Side-chain replacements in a minibinder against a Sinomicrobium DUF7793 protein

A phenylalanine on one of the target's helices lay at the centre of this binding site, surrounded by largely hydrophobic side chains from an 82-residue minibinder. The target was a DUF7793 domain-containing protein from Sinomicrobium. All structures and binding changes described here were predicted by computation, not observed in experiments.

Target sequence: MNTVTACIENSMAYFWISEGILYVKYKAGTFLGLDNARELTAERLRLQREKPYPVFVDMRKVKNIDRAARCYFAREGSILISAMAIYTPSPQTKAIADFYLLTNIPVVPTQLFENKHSAINYLKSFLQPGY

Starting binder sequence: NSKKKMKKVLKLLIDMLKDEKENFKKNGVDEEEIEAFVSDFRKFARKVIKRHLSGEDAEKLIKIIFREIDEFMKEAKEEKRQ

The binder's second helix met that residue, target Phe99, with Phe37, Asp40, Phe41 and Phe44. Its first helix added Leu12 and Met16 around target Ala95, then ran past the target's loop residues Phe31, Lys63 and Asn64. Each mutant was made from, and compared with, the reference, meaning the best design up to that point. All replacements were in the binder.

The first replacement, p.Phe44Trp, enlarged a second-helix ring that rested against target Ala95, Asp98, Phe99 and Leu102. Where it was made, the binder's predicted affinity slipped. The mutant could not be placed reliably on the target, so its contacts offered no explanation, although the indole may have been too bulky for the space.

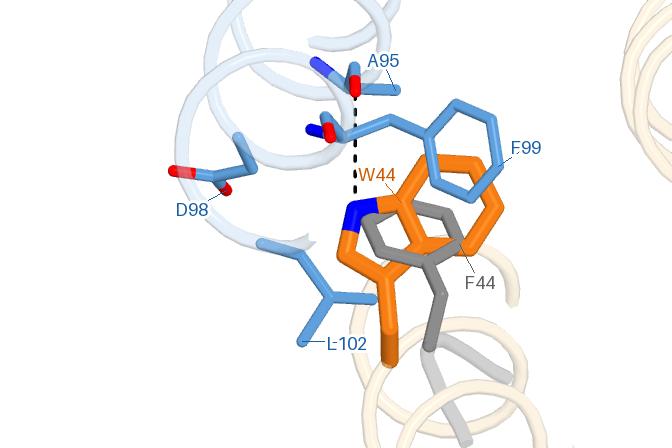
The p.Phe44Trp site, with the old side chain in gray, the new in orange, and target Ala95, Asp98, Phe99 and Leu102 in blue. Here and below, any dashes link polar atoms that lie close in one sampled model; the discussion ignores those that don't recur across predictions.

One turn along, p.Lys47Val shortened a side chain that lay against target Leu102. In this binder, it did not appreciably alter modelled binding. Valine only grazed Leu102, which suggested that the lysine's contact had contributed little. The starting design remained the reference.

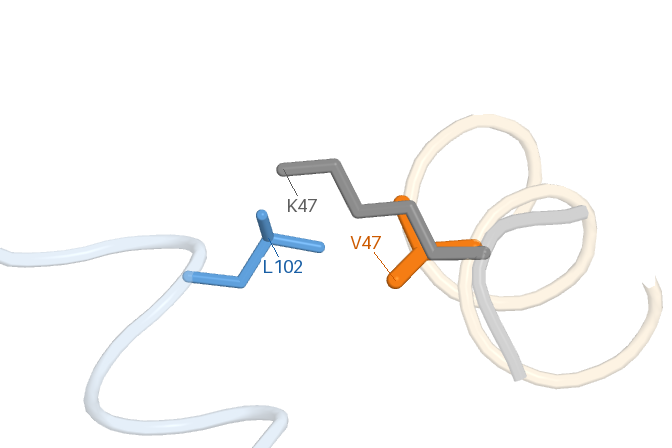
The p.Lys47Val site beside target Leu102.

On the first helix, p.Asp19Asn removed the charge from a residue that formed a salt bridge with target Lys63. Introduced into this binder, it was a predicted improvement for binding, and the mutant became the reference. Asn19 hydrogen-bonded to the backbone of Lys63 and rested against target Asn64. An amide can donate a hydrogen bond, as a carboxylate cannot, and this probably suited the loop better than a charge pair competing with water.

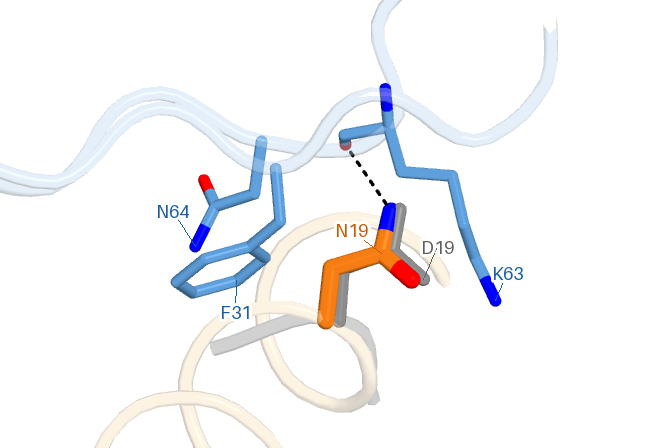
The p.Asp19Asn site with target Phe31, Lys63 and Asn64.

Second-helix Asp40 touched target Phe99 and Thr103 and, in this reference, paired with target Arg67. The binder was altered by p.Asp40Glu. Its computed grip on the target was thereby loosened. Glutamate kept those contacts and added a salt bridge to target Arg70, so the contacts did not explain the loss. Immobilizing a longer side chain may have cost more than the new pairing returned.

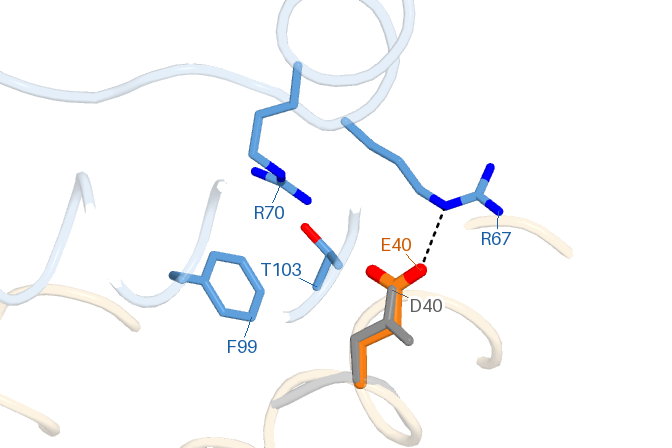
The p.Asp40Glu site with target Arg67, Arg70, Phe99 and Thr103.

The replacement p.Lys43Val changed a second-helix residue that only brushed target Leu102. Under it, predicted affinity for the target went down. Valine made the same marginal contact, leaving no clear cause at the interface. One possibility was that valine, which branches close to the backbone, supported this stretch of helix less well than lysine.

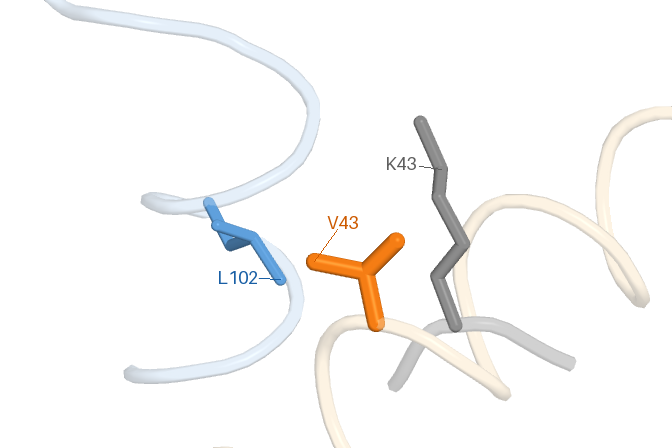
The p.Lys43Val site beside target Leu102.

Back on the first helix, p.Asn23Ser trimmed a side chain that leaned on target Phe31. Where this replacement was made, the binder's modelled affinity climbed sharply, and the mutant, still carrying Asn19, became the reference. Ser23 hydrogen-bonded to target Asn64, while binder Lys26 came to lie against Phe31. The smaller residue plausibly let the helix settle against both loops while placing a hydroxyl within reach of a partner.

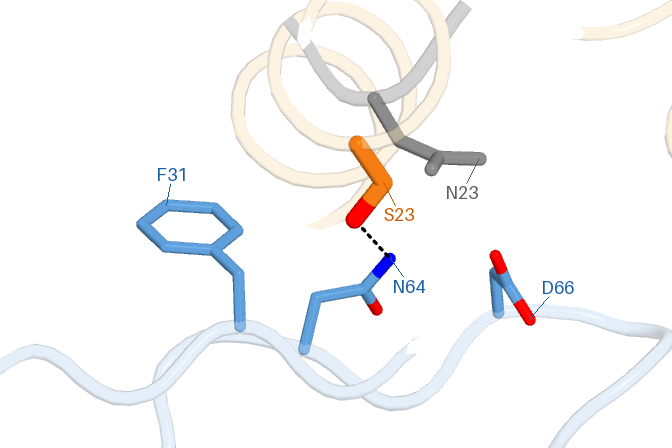
The p.Asn23Ser site with target Phe31, Asn64 and Asp66.

The replacement p.Asp15Asn neutralized a first-helix residue with no consistent target contact. In this binder, it left predicted binding about the same, and it was not kept. Asn15 did form a hydrogen bond with target Gln92, but such a bond may simply have replaced those that both groups could make with water.

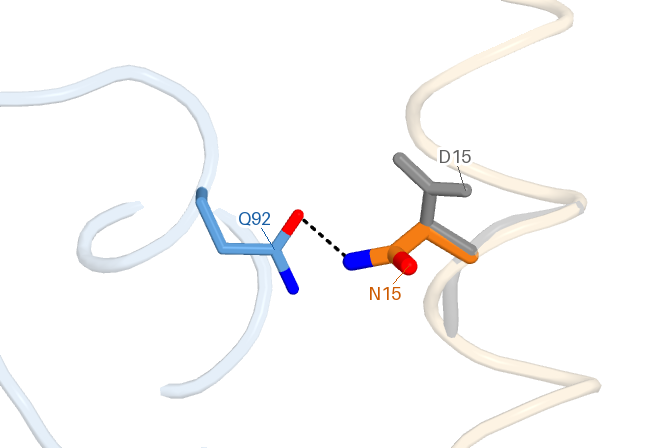
The p.Asp15Asn site beside target Gln92.

With p.Lys26Trp, a large aromatic group replaced the first-helix lysine lying against target Phe31. Introduced into this binder, it was a setback for computed binding. Tryptophan found no lasting contact with the target. The flexible hydrocarbon stem of lysine could apparently follow the surface of Phe31 in a way that a rigid indole could not.

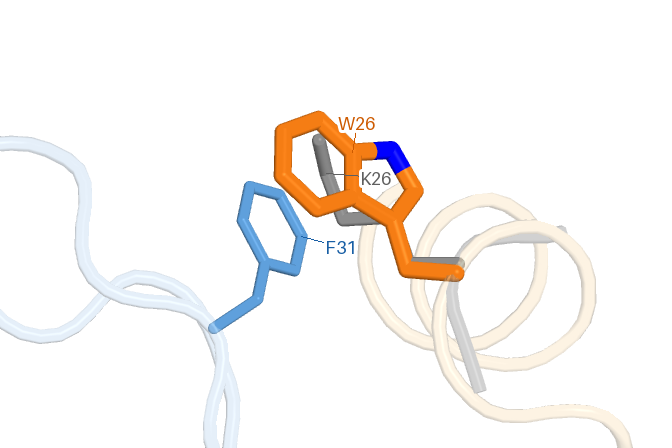
The p.Lys26Trp site beside target Phe31.

Second-helix Arg51 formed a salt bridge with target Asp98. The binder was altered by p.Arg51Lys. Its predicted grip on the target stayed much as it was, and the reference kept arginine. Lys51 lost the bridge and sat near the similarly charged target Lys94, so the tolerance suggested that charge pairing mattered little at this edge.

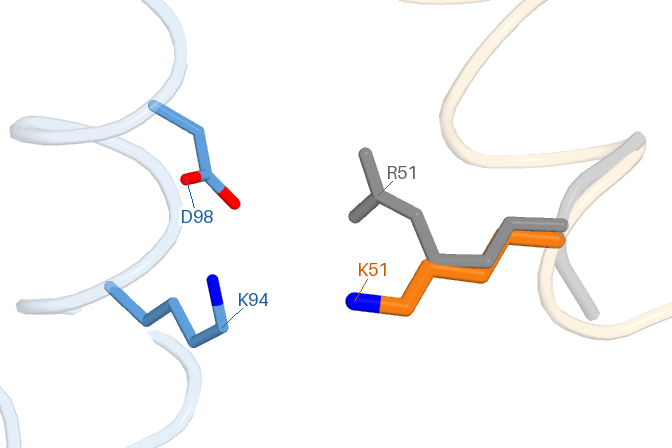
The p.Arg51Lys site with target Lys94 and Asp98.

The replacement p.Glu20Gln put an amide in place of a first-helix acid that hydrogen-bonded to target Asn64. Under it, modelled affinity held steady, and it was not carried forward. Gln20 kept that bond and added another to target Asp66, while binder Glu33 formed a salt bridge with target Arg67. The negative charge at position 20 thus seemed dispensable, and the extra polar contacts brought no evident benefit.

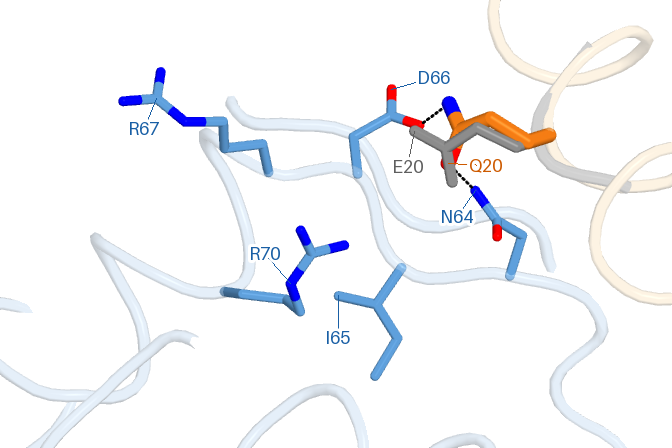
The p.Glu20Gln site with target Asn64, Ile65, Asp66, Arg67 and Arg70.

With p.Ser23Tyr, a phenol ring replaced the small first-helix side chain bonded to target Asn64. Where it was made, the binder's predicted affinity fell steeply. Tyr23 lay against target Arg67 instead, and the whole binder shifted. Binder Leu12 left target Gln92 and Ala95, and binder Asn19 lost its bond to the Lys63 backbone. New contacts, from Met16 to target Ile96 and from Asn19 to target Asn64 and Asp66, did not compensate. Since serine had also outperformed asparagine, position 23 appeared to have little room.

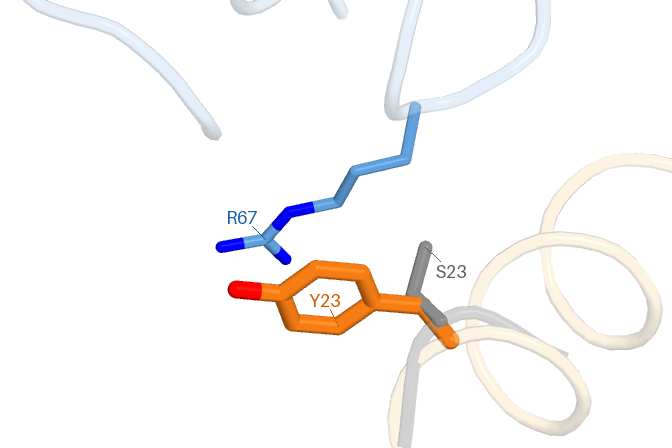
The p.Ser23Tyr site with target Arg67, the old binder overlaid on the new pose.

The replacement p.Asn19Ile changed the first-helix residue that now touched target Phe31, Lys63 and Asn64 and bonded to the Lys63 backbone. In this binder, it greatly reduced computed binding. Isoleucine still touched Phe31 and Asn64, but its side chain could make no hydrogen bond. Binder Glu22 also lost contact with Phe31, and binder Ala36 with target Arg67. The backbone bond had probably helped position the surrounding interface.

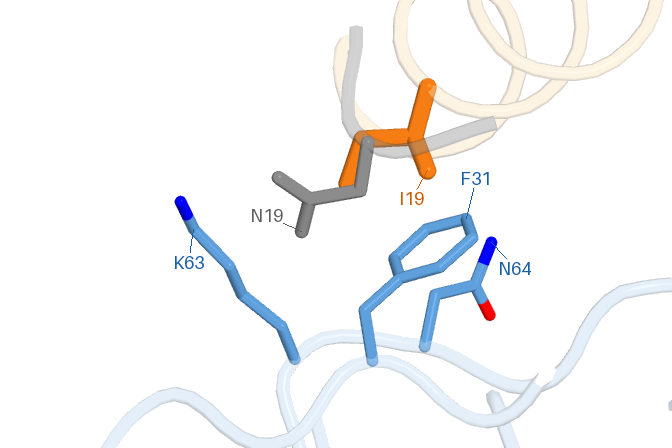
The p.Asn19Ile site with target Phe31, Lys63 and Asn64.

Next door, p.Glu20Lys reversed the charge of the glutamate bonded to target Asn64. Introduced into this binder, it was a severe setback for predicted binding. Lysine kept the bond but brought its positive charge near target Arg70. Binder Asn19 lost its backbone bond, and Glu22 and Lys26 came away from target Phe31, although Leu12 gained contact with target Pro91. Because neutral glutamine had been tolerated, repulsion was a likelier cause than loss of the acid.

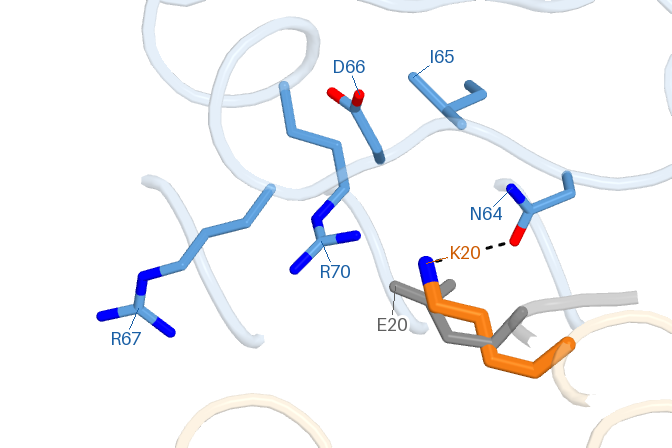
The p.Glu20Lys site with target Asn64, Ile65, Asp66, Arg67 and Arg70.

The binder was then altered by p.Asn19Asp, which restored the original acid where asparagine had touched target Phe31 and Asn64 and bonded to the Lys63 backbone. Its modelled grip was thereby greatly loosened. The salt bridge with Lys63 returned in place of those contacts. Together with the isoleucine result, this suggested that the loop favored a neutral hydrogen-bond donor, a preference that persisted with Ser23 present.

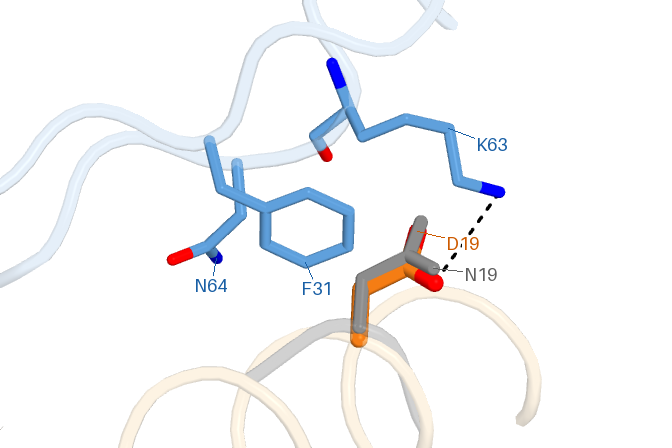
The p.Asn19Asp site with target Phe31, Lys63 and Asn64.

On the second helix, p.Phe37Trp enlarged a ring that rested on target Phe99. Under it, predicted affinity went down sharply. Tryptophan still touched Phe99, so the contacts alone did not account for the drop. The larger ring may have strained the fit between the binder's helices and the target.

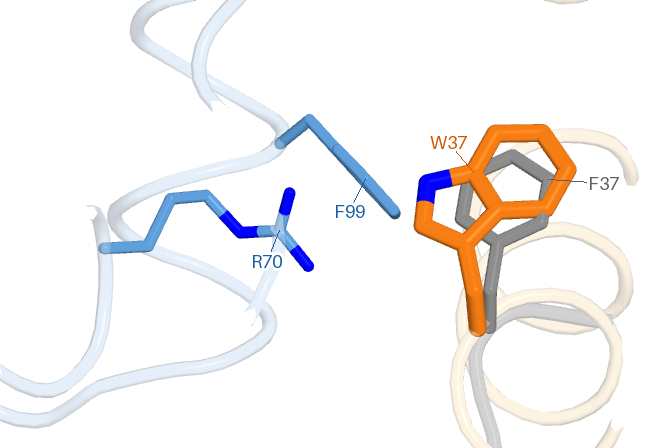
The p.Phe37Trp site with target Arg70 and Phe99.

The replacement p.Asn27His changed a first-helix residue that hydrogen-bonded to target Asp66. Where it was made, the binder's computed affinity was essentially preserved, and the reference stayed unchanged. Histidine kept that bond, added others to target Asn36 and the Phe31 backbone, and lay along target Phe31, Leu32 and Gly33. The cost of stripping water from these polar groups may have offset the broader contact.

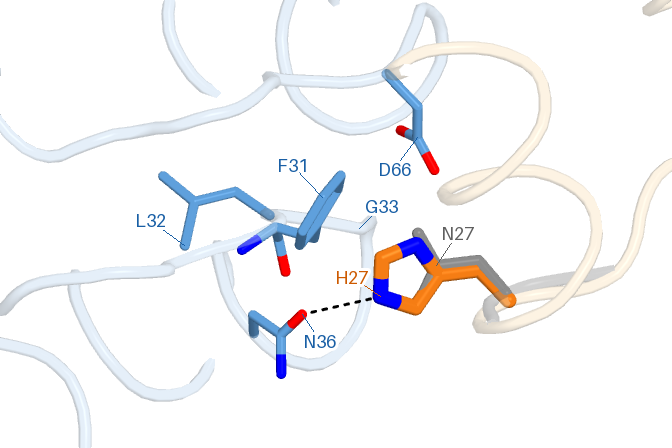
The p.Asn27His site with target Phe31, Leu32, Gly33, Asn36 and Asp66.

The best design overall was p.Asp19Asn/p.Asn23Ser. It was predicted to bind far better than the starting binder, with a confidently modelled interface.

Final binder sequence: NSKKKMKKVLKLLIDMLKNEKESFKKNGVDEEEIEAFVSDFRKFARKVIKRHLSGEDAEKLIKIIFREIDEFMKEAKEEKRQ

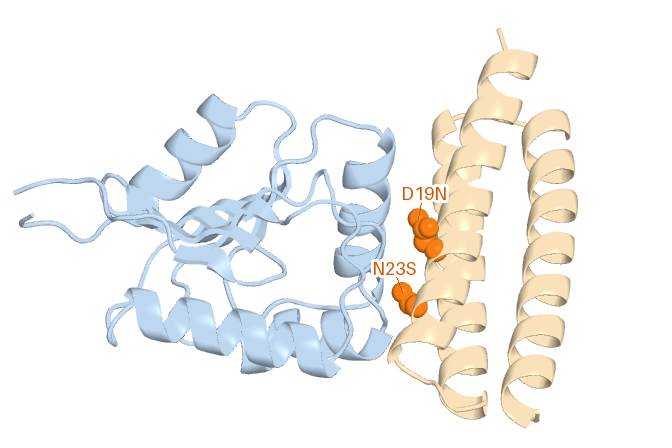
The final complex, with the target in pale blue, the binder in pale orange and the p.Asp19Asn/p.Asn23Ser side chains as orange spheres.

Against this target, the predictions favored a binder that joined a hydrophobic face to a compact polar patch. Binder Leu12, Met16, Phe37, Phe41 and Phe44 covered the target helix around Ala95 and Phe99. Of these, only positions 37 and 44 were varied, and both favored phenylalanine over tryptophan. Nearby, aspartate was preferred to glutamate at 40, and lysine to valine at 43. Facing the target's Phe31, Lys63 and Asn64, the favored binder residues were an asparagine at 19 to bond with the backbone, a small serine at 23, a flexible lysine at 26, and either glutamate or glutamine at 20.

The predictions argued against bulky rings at 23 and 26, an acid or a branched hydrocarbon at 19, and a positive charge at 20, near target Arg70. The replacements tried at 15, 27, 47 and 51 made little difference. Overall, they favored side chains of suitable size with well-placed hydrogen bonds, and extra contacts alone did not ensure stronger predicted binding.